# Designing a Two-Helix Binder for a GntR-Family Regulator

Our target today is a DNA-binding GntR family transcriptional regulator from Paraburkholderia.

Target sequence: MREVLRHLETEGLVDVIARQGPVVAQLNAGQVSEIYELRGLLEANAARACAEQSTPELVRRLREIRKQIEAAFQVKDLPAVLAYTEHFYEALFEGAQRTVSLAVVKTLNARINRLRALTIATPGRSQESNREMNMMLDAIERRDGDAASSASIAHIRRTAELALAALAQRSEGAAEA

Starting binder sequence: SMTRRERIIAALENALELADFAKSKLQEGKDSGEADPDNVQVDIDAVQAYIDSLEAALERYRQ

Predicted structure:
């Protein structure tokens, strides 16, 4: 699809891959991009399904977890941010009845855990993430599957941008060593 | 040192390998019977569409 090709070309992904070479035990930009693309597909489907099957109980649970994420950001407890974010997606995929896909997402996330920590530490990310999650939850509450999917895609794309930027900084430093 | 075209082909091949892995894991989960197979199939279809787009792009770059 045009989106996949544009993504690879627009972000300079090929150039970053070429500079890393055969680096053992390190992620390259291509691997990071691939992981975020697959996460985006599965998470968007889960958000859509949650909206289509939305209940007041599910919405209340998701909003409570989002508040826990926000509170963890406010006190700069980044391990708690990661843990509550995991709880949020567990609840999302359970509400979507997509637990097989949740297992796949967890496997993909294990490969990028270090980058996930860097992305949440980015200045201003707390406020961006809160807005993105609220947009998704508002769509789920009003049972708008397309809007929930779109909000999920926007969130993962922003997260991917931050992860790739963090990786590029480390790759530049490694190339100079 | 690889050309730009060769680097794009390699990136597409790596993306395809990971997408195939994800599809394989979804299929294993569907076959296990612990989840509604229709829900798993929706996600398999999404990953397959991505695989198809990668294969189409790869064909164009390999010419």
């Amino acid at each position: 699809m045009r989106e996949v090709l544009r993504h690879l070309e627009t972000e300079g992904l090929v150039d970053v891959i070429a500079r890393q070479g055969p680096v053992v035990a390190q992620l390259n930009a291509g691997q990071v991009s691939e992981i975020y693309e697959l996460r985006g597909l599965l998470e968007a489907n889960a958000a859509r399904a949650c909206a289509e099957q939305s209940t007041p109980e599910l919405v209340r649970r998701l909003r409570e977890i989002r508040k826990q994420i926000e509170a963890a950001f406010q006190v700069k407890d980044l391990p708690a941010v990661l843990a509550y974010t995991e709880h949020f997606y567990e609840a999302l995929f359970e509400g979507a009845q997509r637990t097989v896909s949740l297992a796949v997402v967890k496997t993909l996330n294990a490969r990028i855990n270090r980058l996930r920590a860097l992305t949440i530490a980015t200045p201003g990310r707390s406020q961006e993430s809160n807005r993105e999650m609220n947009m998704m939850l508002d769509a789920i509450e009003r049972r708008d599957g397309d809007a929930a999917s779109s909000a999920s895609i926007a969130h993962i794309r922003r997260t991917a941008e931050l992860a790739l930027a963090a990786l590029a900084q480390r790759s530049e430093g490694a190339a100079e060593a | 040192s690889m050309t730009r075209r060769e680097r794009i082909i390699a990136a597409l091949e790596n993306a395809l390998e990971l997408a195939d892995f994800a599809k394989s894991k979804l299929q294993e989960g569907k076959d296990s019977g612990e989840a509604d197979p229709d829900n798993v199939q929706v996600d398999i279809d999404a990953v397959q569409a991505y695989i198809d787009s990668l294969e189409a792009a790869l064909e164009r770059y390999r010419q």

The structures and outcomes here are computed, not measured: each effect I report rests on how a structure prediction model scores the interface.

## Along the binder's two helices

The first candidate makes two swaps, A19T on the binder's helix 1 and A46M on its helix 2. The pair likely disfavors complex formation, and strongly. In the starting design, binder A19 grazes target L38, and binder A46 lies lightly against target L41 and N45. With both swaps in, the model finds no arrangement it trusts. My inference is that these alanines sit where there is little room for larger side chains. The starting design remains the best design so far.

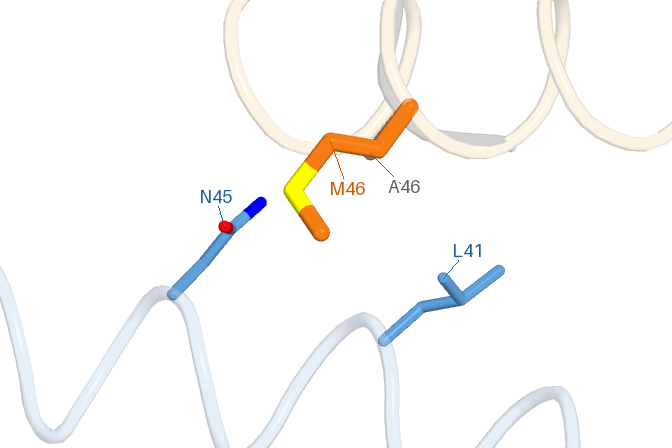
A46M near target L41 and N45, with the variant laid onto the earlier design's pose; the old side chain is gray, the new one orange and the target's residues blue. Dashes in these pictures mark polar contacts in a single prediction; some don't hold up in repeat predictions, and the text doesn't count them.

Next, from the same design, V47F and S53G, both on helix 2. Should V47F/S53G be made, recognition of the target is predicted to deteriorate badly. Binder V47 rests on target L38, while S53 only brushes target M1. Afterward, neither has a dependable placement. Phenylalanine is as greasy as valine but much larger, so crowding may be part of the problem. The starting design stays in place.

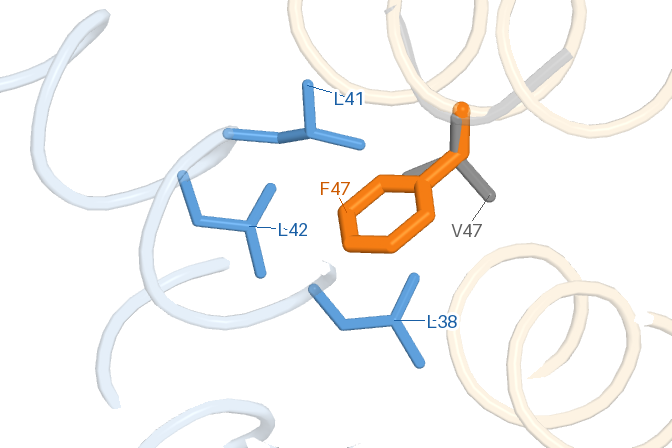
V47F near target L38, L41 and L42, with the variant laid onto the earlier design's pose.

The next candidate stays on helix 1, with L18N and L26M. For L18N/L26M, the model expects binding to fall a long way. Binder L18 is a busy residue, touching target E34, I35, L38 and L108; L26 lies against target S101 and V104. The variant's pose is too uncertain to read new contacts from. Asparagine is polar, and likely a poor replacement for leucine beside I35, L38 and L108. We keep the starting design.

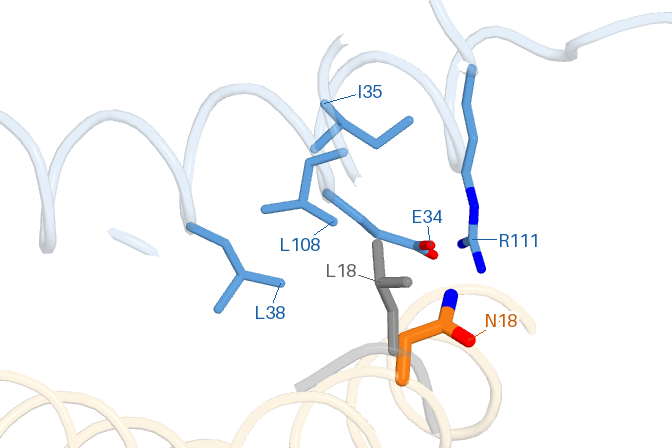
L18N near target E34, I35, L38, L108 and R111, with the variant laid onto the earlier design's pose.

Now A22V on helix 1 with D43E on helix 2. A22V/D43E likely disfavors complex formation, again by a wide margin. Binder A22 sits against target L38. Binder D43 does more: it forms a salt bridge with target R98, hydrogen bonds to target N45 and S101, and touches L42. The model can't place either replacement reliably. Glutamate keeps the negative charge but is longer, which may upset that set of bonds. Nothing is carried forward.

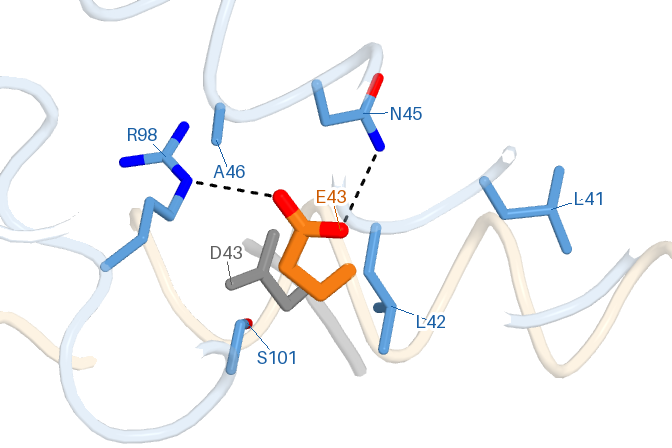
D43E near target L42, N45, R98 and S101.

## From the T107 helix to the R98 loop

The next candidate pairs F21W on helix 1 with N39A at the start of helix 2. Should F21W/N39A be made, recognition of the target is predicted to improve. Binder F21 touches only target T107; W21 reaches V104, T107 and L108. Binder N39 gives up a side-chain hydrogen bond to the backbone of target Q97, and A39 rests on target R98 instead. The larger aromatic surface of tryptophan plausibly helps, though the swaps come together and can't be credited separately. Both are carried forward in a new best design so far.

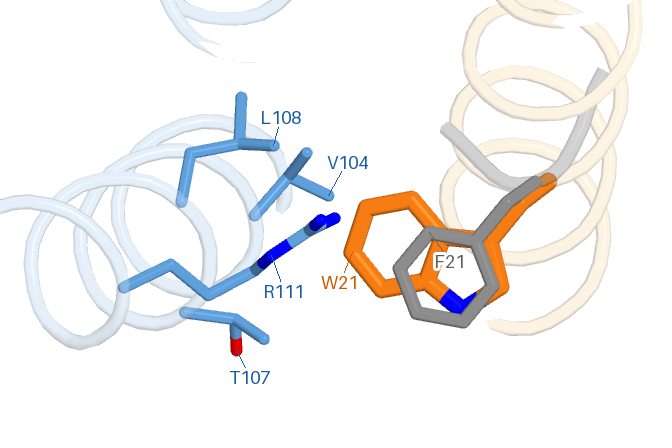
F21W near target V104, T107, L108 and R111.

Building on that design, we try N14M on helix 1 and V42Y on helix 2. For N14M/V42Y, the model expects binding to fall sharply. Before the swaps, binder N14 lightly meets target E34, and V42 sits against target R98. Afterward, both positions are unresolved. Greasy methionine may be a poorer neighbor than asparagine for a charged glutamate, but the contacts don't settle which swap does the damage. The best design so far is unchanged.

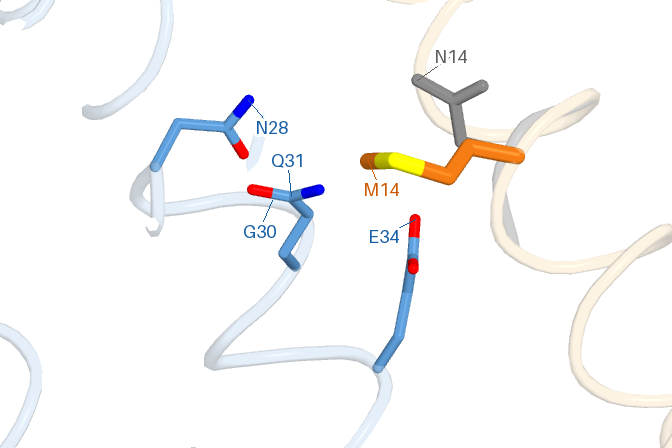
N14M near target N28, G30, Q31 and E34, with the variant laid onto the earlier design's pose.

Next come E34L, in the binder's own loop, and Y50H on helix 2. E34L/Y50H likely disfavors complex formation, and the predicted loss is large. The binder's E34 has no lasting contact with the target. Its Y50 lies against target E37, L38 and L41. With no trustworthy pose for the variant, the contacts can't tell us which swap is responsible, so I'll leave the cause open. Neither swap is kept.

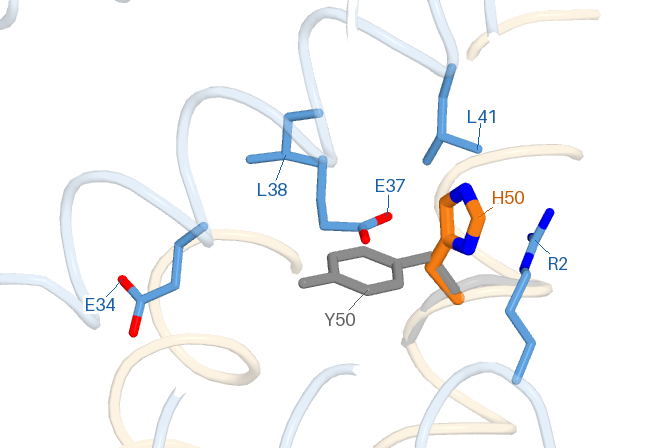
Y50H near target E34, E37, L38 and L41, with the variant laid onto the earlier design's pose.

The next candidate changes G29Y, at the end of helix 1, and A39M on helix 2. Should G29Y/A39M be made, recognition of the target is predicted to deteriorate severely. Binder G29 just meets target V100, and A39 rests on target R98. The model loses its grip on where both belong. Each swap replaces a very small side chain with a much bigger one, so lack of space is a reasonable suspicion. The best design so far holds its place.

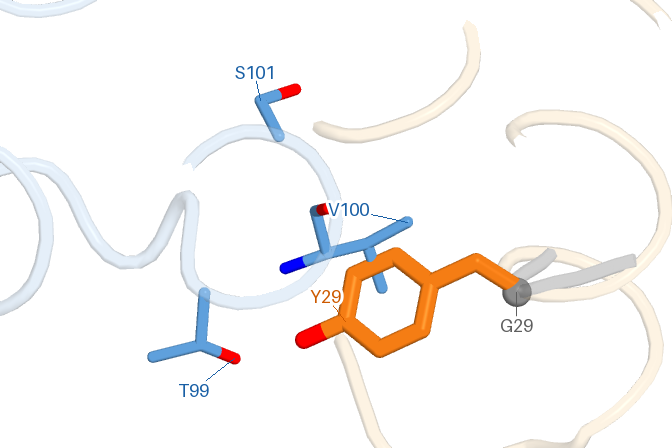
G29Y near target T99, V100 and S101, with the variant laid onto the earlier design's pose.

We move to A35L in the binder's loop and L54I on helix 2. For A35L/L54I, the model expects binding to fall heavily. Binder A35 has only a light contact with target V100, and L54 has no steady contact at all. Extra bulk at position 35 could be unwelcome, but such sparse contacts don't really explain so large a loss. Neither swap goes forward.

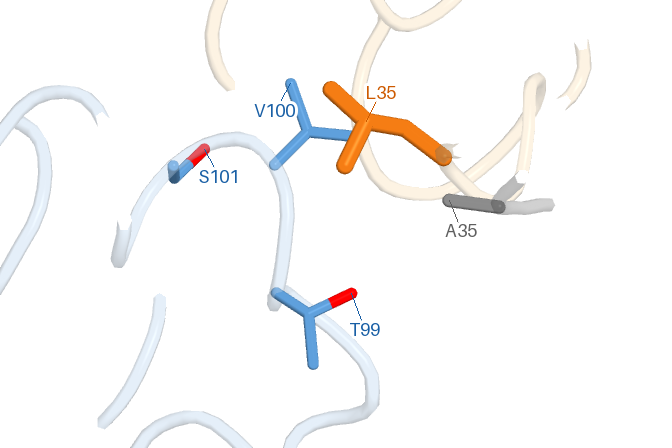
A35L near target T99, V100 and S101, with the variant laid onto the earlier design's pose.

## Around binder L18, then back to the R98 loop

Here we return to position 18, with L18Y on helix 1 and R60H on helix 2. L18Y/R60H likely disfavors complex formation, to a plain rather than drastic degree. This time we can see the new interface. Binder Y18 keeps its contacts with target E34 and I35, adds Q31 and a hydrogen bond to R111, but leaves L38 and L108. H60 merely skims target E11. Elsewhere, Y50 gains a hydrogen bond to target E34, while A15's backbone hydrogen bond to E34 and V47's contact with L38 disappear. The new polar contacts probably don't repay the lost greasy ones. The best design so far stands.

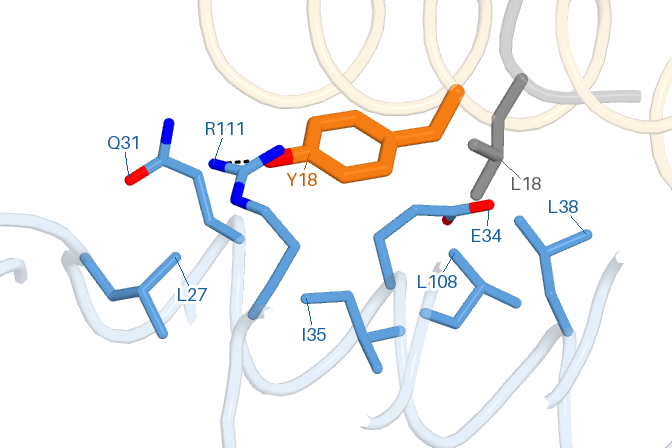
L18Y near target Q31, E34, I35, L38, L108 and R111.

Staying on helix 1, the next candidate combines L18I and L26V. Should L18I/L26V be made, recognition of the target is predicted to deteriorate greatly. Binder L18 still meets target E34, I35, L38 and L108 before the swap, and L26 now covers V100, S101 and V104. Neither replacement gets a reliable position. Both remain greasy, so hydrophobic character alone is apparently not enough; side-chain shape may matter too. We hold on to both leucines.

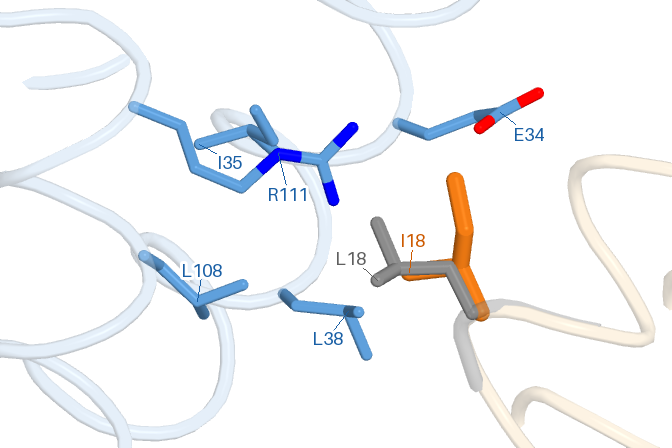
L18I near target E34, I35, L38, L108 and R111, with the variant laid onto the earlier design's pose.

Next, K25S on helix 1 and A39R on helix 2. For K25S/A39R, the model expects binding to fall far, even though new contacts are visible. Binder K25 brushes target V100 and V104; S25 keeps only the light touch on V104. Binder R39 hydrogen bonds to target Q97, lies against it, and makes a backbone hydrogen bond to R98. One likely cost is a second positive charge beside R98. More hydrogen bonds, then, need not mean a better predicted interface. A39 stays.

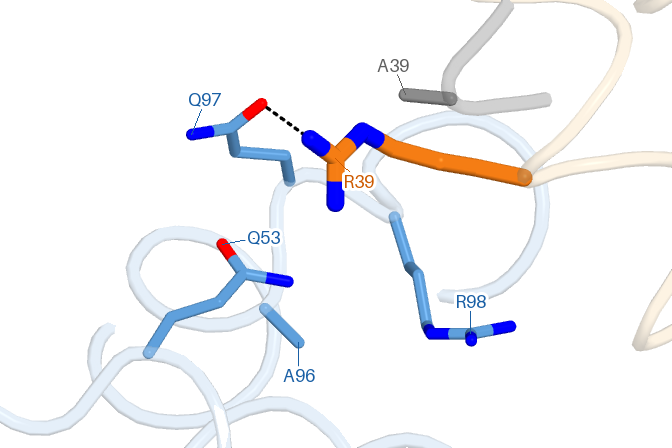
A39R near target A96, Q97 and R98.

## The middle of the two helices

Now R4N, near the start of helix 1, with A46I on helix 2. R4N/A46I likely disfavors complex formation by a wide margin. Binder R4 has no steady contact with the target, while A46 sits close to target L41 and N45. The model again offers no pose to rely on. Isoleucine is far bulkier than alanine, and as with A46M, size is my leading suspicion. The best design so far is untouched.

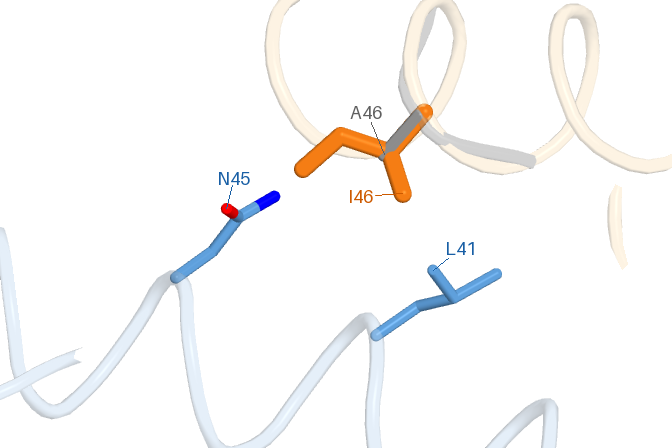
A46I near target L41 and N45, with the variant laid onto the earlier design's pose.

The next candidate brings back A22V on helix 1, now with D38E on helix 2. Should A22V/D38E be made, recognition of the target is predicted to continue essentially unaltered. The binder shifts in its pose: V22 leaves target L38 for V104 and L108, while W21 loses those same two residues and L18 loses L108. Position 38 has no steady target contact either way. Hydrophobic contacts seem to be traded rather than added. It also suggests that A22V alone may not explain the earlier loss alongside D43E. With no gain, the swaps are not kept.

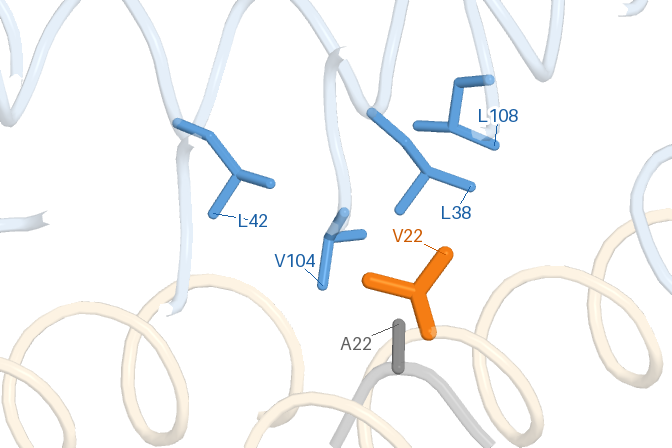
A22V near target L38, L42, V104 and L108.

On helix 2, we now combine A46S with a second look at Y50H. For A46S/Y50H, the model expects binding to rise. Binder S46 gains a hydrogen bond to target N45, where A46 had only a light touch. H50 hydrogen bonds to target E34 and touches E34, E37 and L41, giving up L38; A15's backbone hydrogen bond to E34 is also lost. Small, polar serine and polar histidine plausibly suit these neighbors, but their shares can't be separated. Y50H fell earlier beside E34L, so its partner evidently matters. Both swaps enter the new best design so far.

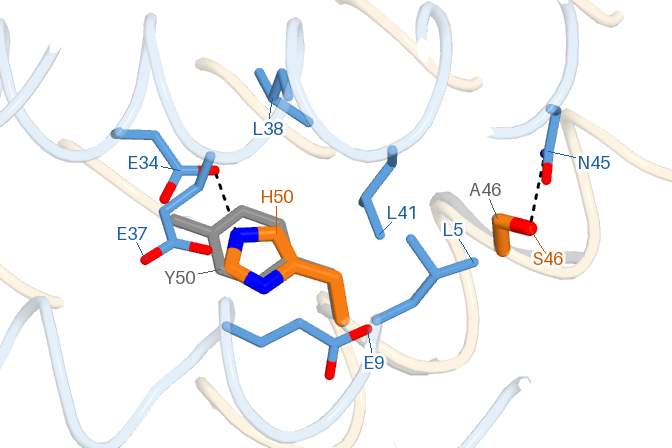
Y50H and A46S near target E34, E37, L38, L41 and N45, with the old binder laid onto the new pose.

From there, we try V42Y again, with A57K, both on helix 2. V42Y/A57K likely leaves complex formation unaffected. Binder V42 lightly meets target N45 and R98; Y42 sits more firmly against N45 but no longer meets R98. Position 57 has no steady contact before or after. The bigger aromatic ring may simply exchange one modest contact for another. The best design so far keeps V42 and A57.

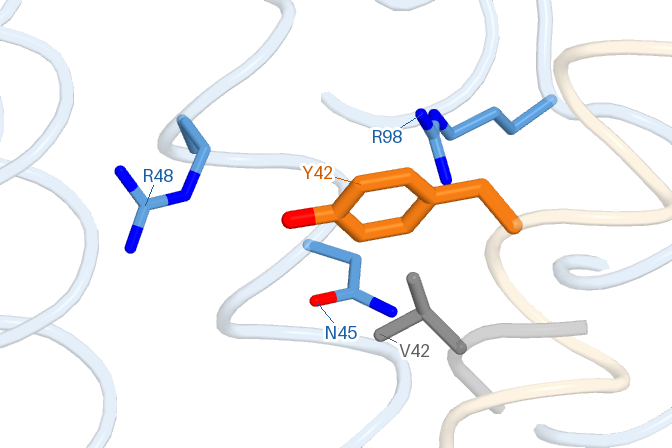
V42Y near target N45, R48 and R98.

That leaves the design carrying F21W, N39A, A46S and Y50H as the overall best, predicted to be far better than the start.

Final binder sequence: SMTRRERIIAALENALELADWAKSKLQEGKDSGEADPDAVQVDIDSVQAHIDSLEAALERYRQ

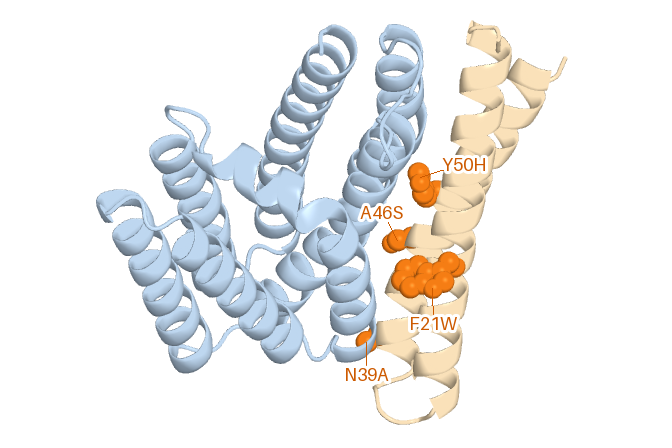
The whole final complex, with the target pale blue, the binder pale orange and the side chains that differ from the start shown as orange spheres.

## What this target wants from a binder

On helix 1, the predictions favor a greasy face. Tryptophan at 21 covers target V104, T107 and L108, though it arrived together with N39A. Leucine is the safest choice at 18: asparagine, tyrosine and isoleucine all came with predicted losses, each beside another swap. Leucine at 26 meets S101 and V104; its replacements were only tried alongside changes at 18, so its own role is less certain. Position 22 seems to accept alanine or valine.

On helix 2, aspartate at 43 is the charged anchor, pairing with target R98 and bonding to N45 and S101. Glutamate there looks risky, though it was tested only with A22V. Position 46 favors something small, ideally able to hydrogen bond to N45, as serine does. Histidine at 50 suits the acidic E34 and E37 in the right company. Valine at 47 rests on L38, and position 42 appears tolerant of valine or tyrosine.

What to avoid, as far as the predictions go: bulk at 46, a large or positively charged side chain at 39 beside R98, and polar replacements for the leucine at 18. Treat large side chains at 29 and 35 with caution too, since those swaps were never tested alone.